# Substitutions in a minibinder against a Burkholderia peptidase M41 protein

Target, a peptidase M41 domain-containing protein from Burkholderia aenigmatica (possibly a single domain of it): MDYHSEEQIAARELRVAAYHEAGHKAICERFGGTGDAVVWRNRRRAPDEAAWLGQFRMRVCPQAMHVAWSASGFQVEPLPLNWNVLFGMAGLVAEEILSGDTDDDAEVVTYNLYVRISTGQASKSDLAEMGIRDINDFELDNEVVGEGVRLLREVWATVEREAERLIAAAARE

Starting minibinder, 82 residues: KTIIRITKDTSIDDLIKEFKELLAEAEDPKEKRTFEMLIGIAEGEKAKGNEKLSPEAFYSVEVLGDVLEYYFPELLEWYFED

Predicted structure:
């Protein structure tokens, strides 16, 4: 048992929370939306709760932005029909990439996401975006998860930059 | 700071004029592009024969106004009817 790692555990949890929310932000922006990522200390922490919490607060959703772009006469890349599913999983997929344990293997990432979702580790808002109504009765498509991994790798420099900004902001308190 | 007021009764000609003035003063490329989009929406409505924004166009202007406030909160403040 590592009694001296409580500060290290909290720092790791901050990093995980930051990458989770930066993943949401980067994918939201990849699809044309805007929003704010935030992380904060979990000051009223129950046993087994993380030391750090996060949220992505979408301001302009990708669909609304695409409607406005179409009305303006601008030529834009079509919004994928499953953009909300890709956005909803982005936080968890960013955590899987950050772990370095999956080699970005879609089947491994899908299994890990399934375990995490079925054990209650996904937020209600993320579940809603993924179309998951019952964590005891859902499916994950390997091809969709693999697309999520590919998209996050495409924008990974942006994810890293945003996550490090969140970590630095948290250190200043 | 520029205060922009848009209501359902605002004329399209007034919107085009105001957006063009704001575009001429804009310095940031994102700001410029967004006013160009706003002008495009208003000119599209005028080409349809409208004197005031349709509900759909009004919503799109609202969306782009939110984008401007997000990126340039120190420079712009938008007021929409309601």

The target site comprised a helical face (Ala64, Met65, Val67, Ala68, Trp69, Ala71, Ser72), the loop residue Phe74, a strand patch (Thr34, Gly35, Asp36, Arg59, Val60) and nearby Lys25. Binder helix 2 lay against the Ser72 end, while helix 3 ran from the helical face to the strands. All structures and binding outcomes described here were computed, and none was measured experimentally.

## 1. L64I/Y70L/Y71L

In the predictions, L64I/Y70L/Y71L seemed to hurt binding relative to the starting design. Binder Leu64 had rested on target Met65 and Ala68, and binder Tyr71 on target Thr34. Binder Tyr70 had hydrogen-bonded to the target's Asp36 and Gly35 backbone. The mutant could not be placed reliably. A leucine side chain cannot form those bonds, a plausible cost, although the substitutions were not separated.

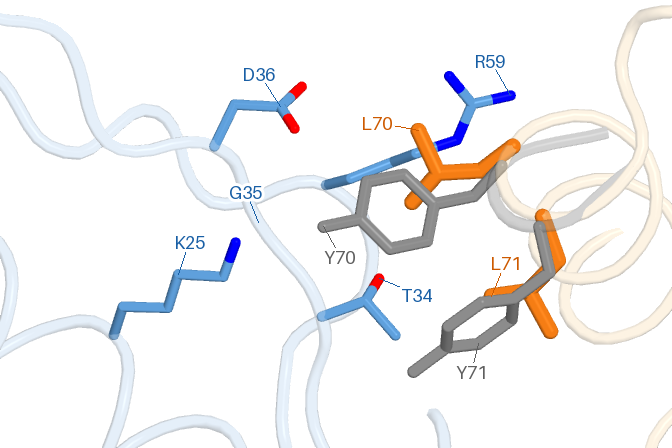
Y70L/Y71L laid onto the earlier pose near target Thr34, Gly35, Asp36 and Arg59, with old side chains gray, new ones orange and target residues blue. Throughout, dashed lines are the polar contacts of just the one model drawn; the text follows the consensus of the predictions, so the two can differ.

## 2. R33L/I41T

The change was R33L/I41T, and the predicted hold on the target was looser. In binder helix 2, Arg33 had contacted target Phe74, and Ile41 had covered target Ala71 and Ser72. No dependable binding mode emerged. The smaller, more polar threonine may have covered that surface poorly.

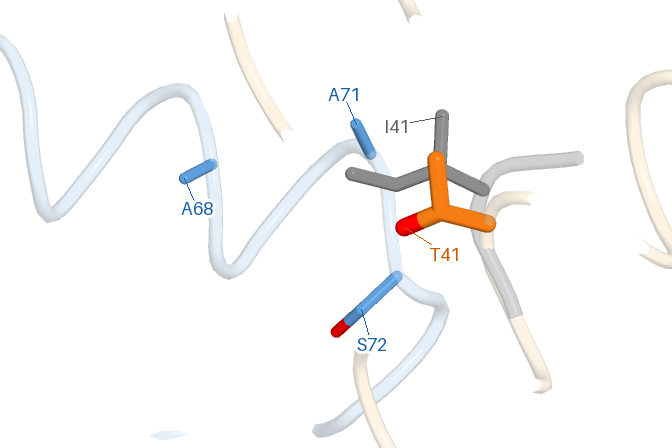
I41T beside target Ala68, Ala71 and Ser72.

## 3. S60T/L64K

Of the running best and the S60T/L64K mutant, the better predicted binder was the running best. Binder Ser60 and Leu64, in helix 3, had both met target Ala68, with the leucine also reaching Met65. The mutant's position was uncertain. Lysine would bring charge to this nonpolar patch, and threonine's extra methyl might crowd it.

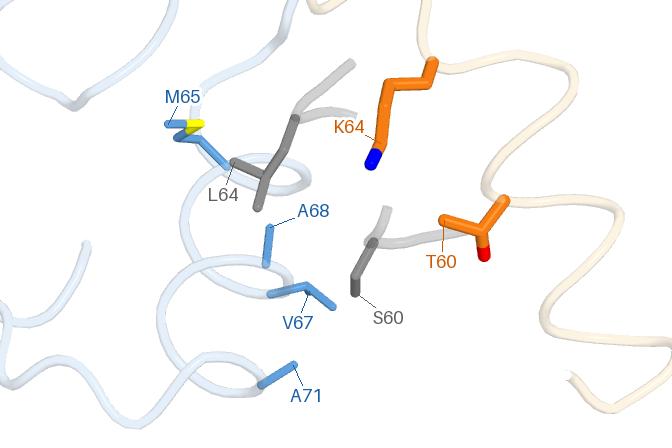
S60T/L64K superimposed on the earlier pose near target Met65 and Ala68.

## 4. I12V/E62Q/D66A

I12V/E62Q/D66A left predicted affinity about the same and was not carried forward. Binder positions 12 (helix 1) and 62 (helix 3) made no consistent target contact before or after. Binder Asp66 had grazed target Val60, whereas Ala66 lay against target Met65 in a different pose. This nonpolar pairing came with no evident net benefit.

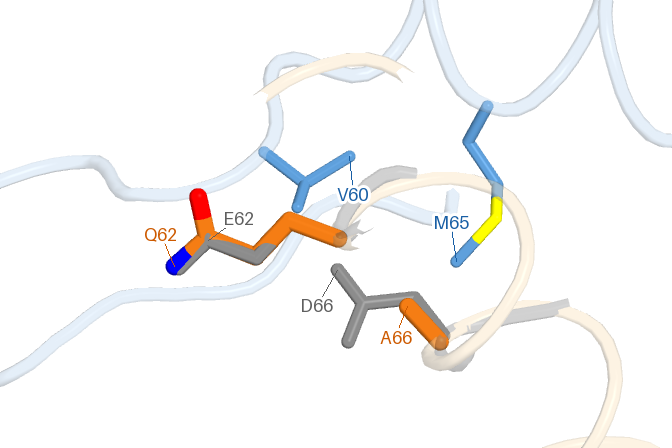
D66A and E62Q near target Val60 and Met65, with the old binder laid onto the new pose.

## 5. M37K/E69N

If tested, M37K/E69N would be expected to trail the running best. Binder Met37, in helix 2, had nestled against target Trp69, Ser72 and Phe74, while binder Glu69 had no steady partner. The mutant lacked a reliable placement, possibly because a charged lysine suited the largely aromatic patch poorly.

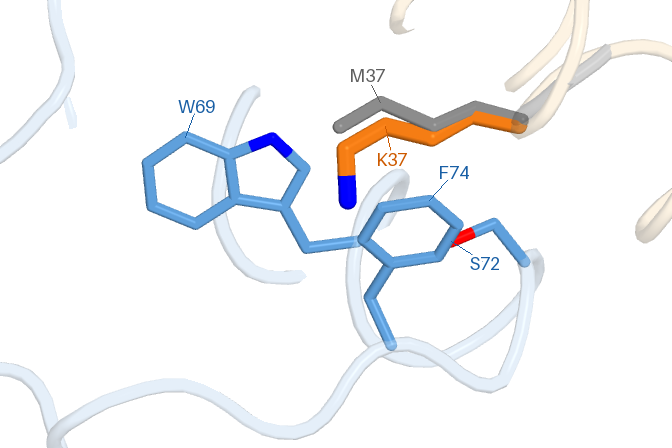
M37K overlaid on the earlier pose beside target Trp69, Ser72 and Phe74.

## 6. G40H/L64P

As modelled, G40H/L64P appeared to weaken binding. Binder Gly40 had only brushed target Ala71 and Ser72, and the mutant's contacts could not be established. Proline probably disturbed helix 3 while removing the leucine packing against target Met65 and Ala68. The bulk of histidine may also have contributed.

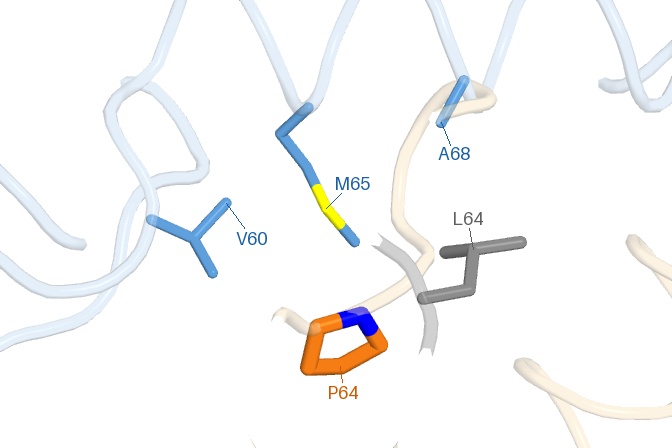
L64P laid onto the earlier pose near target Val60, Met65 and Ala68.

## 7. S11A/R33L

With S11A/R33L, the computed hold on the target became far tighter, and this mutant became the running best. Binder Leu33 kept the contact that arginine had made with target Phe74, and binder Met37 additionally reached target Met65. Leucine may have offered the aromatic ring a better nonpolar partner. Binder loop position 11 remained off the interface, but an indirect contribution could not be excluded. Because mutant 2 also carried R33L, suspicion for that loss fell on I41T.

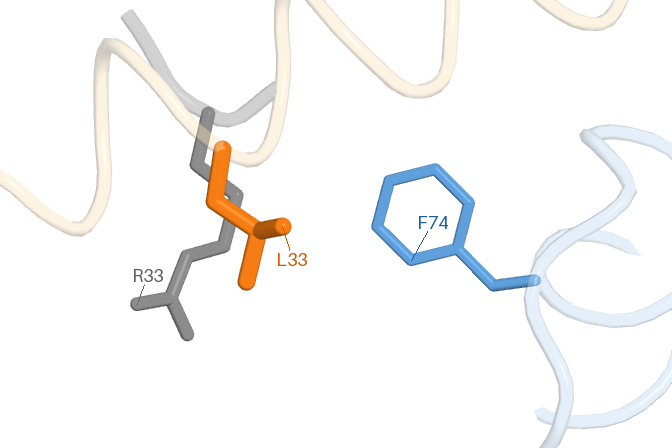
R33L beside target Phe74.

## 8. I3T/G40N

Between I3T/G40N and the running best, the predictions favored the running best. Binder Asn40 lay against target Ser72 and hydrogen-bonded to its backbone, where glycine had scarcely made contact. Binder Val63 gained target Ala68, while binder Met37 lost target Met65. These contacts did not readily explain the decline. Binder position 3, in strand 1, stayed away from the target, so threonine there may have weakened the binder's own fold.

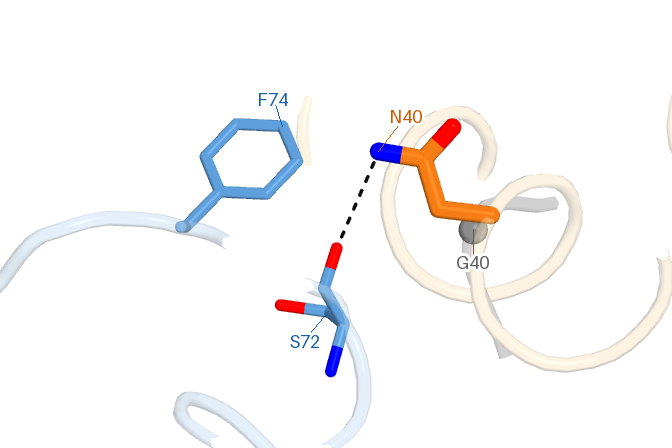
G40N beside target Ser72 and Phe74.

## 9. G40A/E69Y/Y71A

G40A/E69Y/Y71A severely compromised predicted affinity. No trustworthy pose was obtained. Alanine at binder position 71 removed the ring that had covered target Thr34, and mutant 1 had lost the same ring. That suggested a role for Tyr71, although the added methyl near target Ser72 or the new tyrosine at the previously noncontacting binder position 69 could also have mattered.

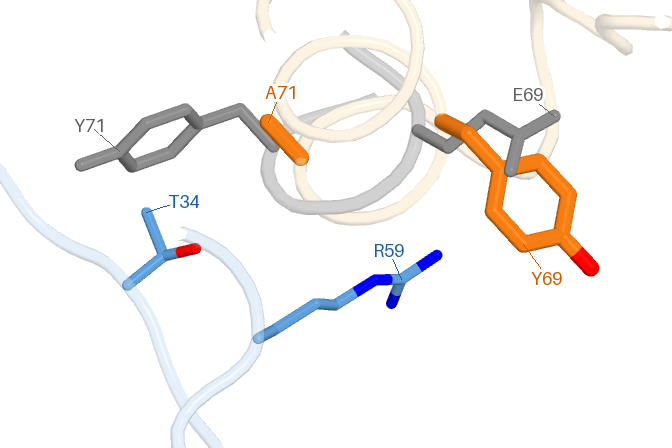
Y71A and E69Y superimposed on the earlier pose near target Thr34 and Arg59.

## 10. M37L/Y59F/S60D

In a test, M37L/Y59F/S60D would be expected to fall far behind the running best. Binder Met37 had contacted target Met65, Trp69, Ser72 and Phe74, whereas binder Tyr59 only skimmed target Ala64. The mutant's binding mode was unresolved. Replacing binder Ser60 with aspartate may have forced a charge against target Ala68, and branched leucine may have fitted the aromatic patch less well than methionine.

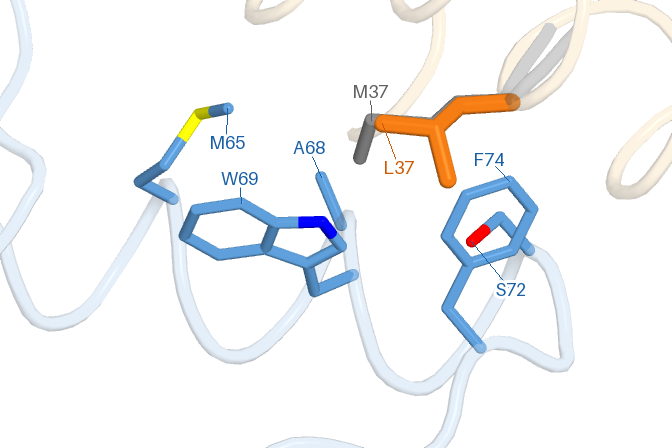
M37L overlaid on the earlier pose among target Met65, Trp69, Ser72 and Phe74.

## 11. G40N/E51K/S60A

G40N/E51K/S60A seemed to help predicted binding greatly and was carried forward. Binder Ala60 retained serine's contact with target Ala68, plausibly a better nonpolar match, and binder Asn40 again bonded to the target's Ser72 backbone. Binder Tyr59 and Val63 gained packing against target Val67 and Ala68, respectively, and binder Tyr70 gained a hydrogen bond to target Asp36. Binder Met37 lost target Met65, and loop position 51 stayed out of contact. G40N had also appeared in mutant 8, so the accompanying substitutions evidently mattered.

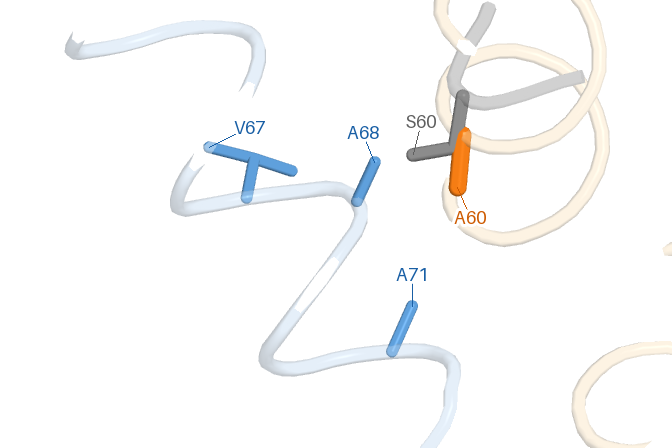
S60A beside target Val67, Ala68 and Ala71.

## 12. N40F/I41L/A60E

After the change N40F/I41L/A60E, the modelled grip on the target was far looser. The mutant could not be positioned with confidence. Phenylalanine removed the side-chain hydrogen bond to target Ser72, leucine reshaped the surface facing target Ala71 and Ser72, and glutamate introduced bulk and charge opposite target Ala68. The last echoed mutant 10, suggesting that acids were unwelcome there.

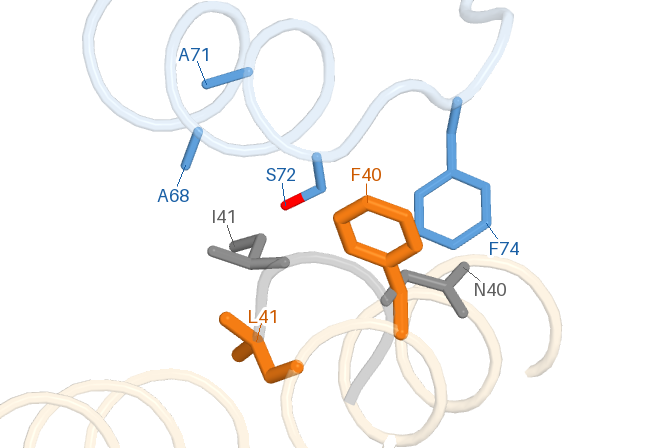
N40F/I41L near target Ala68, Ala71, Ser72 and Phe74.

## 13. L64E/D66I/V67K

Of L64E/D66I/V67K and the running best, the latter was by far the better predicted binder. Binder Leu64 and Val67 had shared target Met65 and contacted target Ala68 and Val60, respectively, while binder Asp66 was marginal. No credible pose remained. Charges on this nonpolar face of helix 3 were probably costly to bury, and Ile66 did not rescue the mutant.

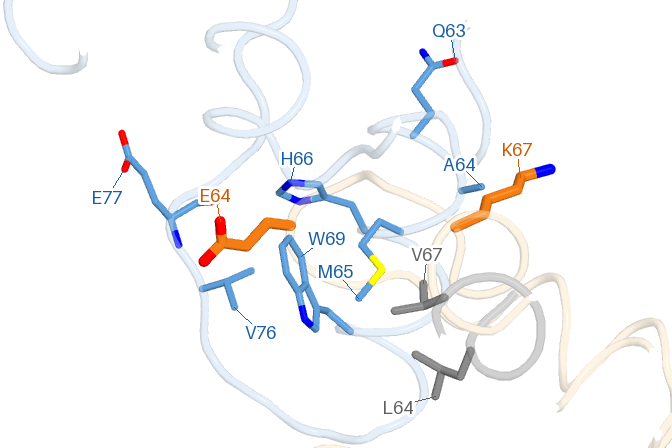
L64E and V67K laid onto the earlier pose near target Ala64, Met65, His66 and Trp69.

## 14. L33R/I41T/L75E

L33R/I41T/L75E sharply reduced computed affinity. Binder Arg33 still met target Phe74, but Thr41 hardly reached target Ala71 and Ser72. Binder Asn40 lost both its packing and its hydrogen bond at target Ser72, and binder Tyr70 lost its bond to target Asp36. As in mutant 2, shortening Ile41 may have unseated helix 2. The restored arginine or the new charge at binder loop position 75, which lay off the interface, could have added to the loss.

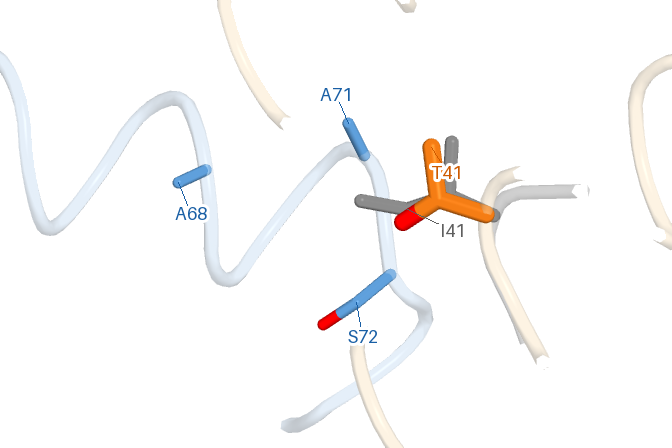
I41T facing target Ala68, Ala71 and Ser72.

## 15. M37H/E56I/L76F

If tested, M37H/E56I/L76F would be expected to come out ahead of the running best, and it was retained. Binder His37 kept methionine's contacts with target Trp69, Ser72 and Phe74 and added a hydrogen bond to Ser72. Its polar ring plausibly suited a patch combining aromatic residues with a serine. Binder Ile56 lightly touched target Val67, where glutamate had made no steady contact, and binder position 76 stayed off the interface. Binder Tyr59 gained target Ala64, while binder Leu33 lost target Phe74 and Asn40 lost its hydrogen bond. No single substitution could be credited.

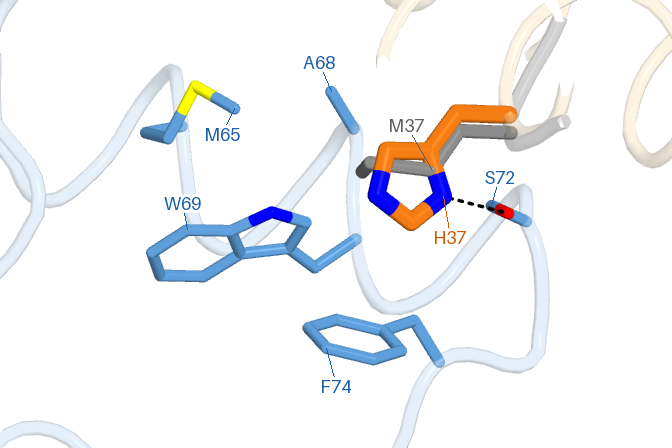
M37H among target Met65, Ala68, Trp69, Ser72 and Phe74.

## Final design and target preferences

Mutant 15 was the best overall, carrying S11A/R33L/M37H/G40N/E51K/E56I/S60A/L76F. It was predicted to bind far better than the start, with a confidently modelled interface.

Final sequence: KTIIRITKDTAIDDLIKEFKELLAEAEDPKEKLTFEHLINIAEGEKAKGNKKLSPIAFYAVEVLGDVLEYYFPELFEWYFED

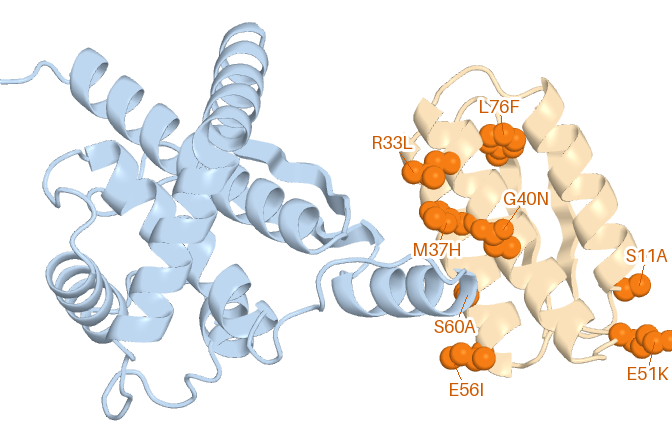
The final complex, with the target pale blue, the binder pale orange and side chains that differ from the start as orange spheres.

The predictions favored an uncharged, closely fitting face on binder helix 3. Small Ala60 sat opposite target Ala68, and Tyr59 covered target Ala64 and Val67. The binder's aliphatic Val63, Leu64 and Val67 surrounded target Met65. At the strand patch, binder Tyr70 and Tyr71 supplied rings against target Thr34, with Tyr70 also hydrogen-bonding to target Gly35 and Asp36.

On binder helix 2, the favored combination was a ring capable of hydrogen bonding at 37, asparagine at 40 and isoleucine at 41, all gathered around target Ser72. Leucine at 33 accompanied a large predicted gain, although its contact did not persist.

The predictions disfavored designs with charges at binder positions 37, 60, 64 or 67, proline in helix 3, large rings at 40, threonine at 41, or loss of the Tyr70/Tyr71 pair. Because every mutant combined substitutions, these preferences remained inferences.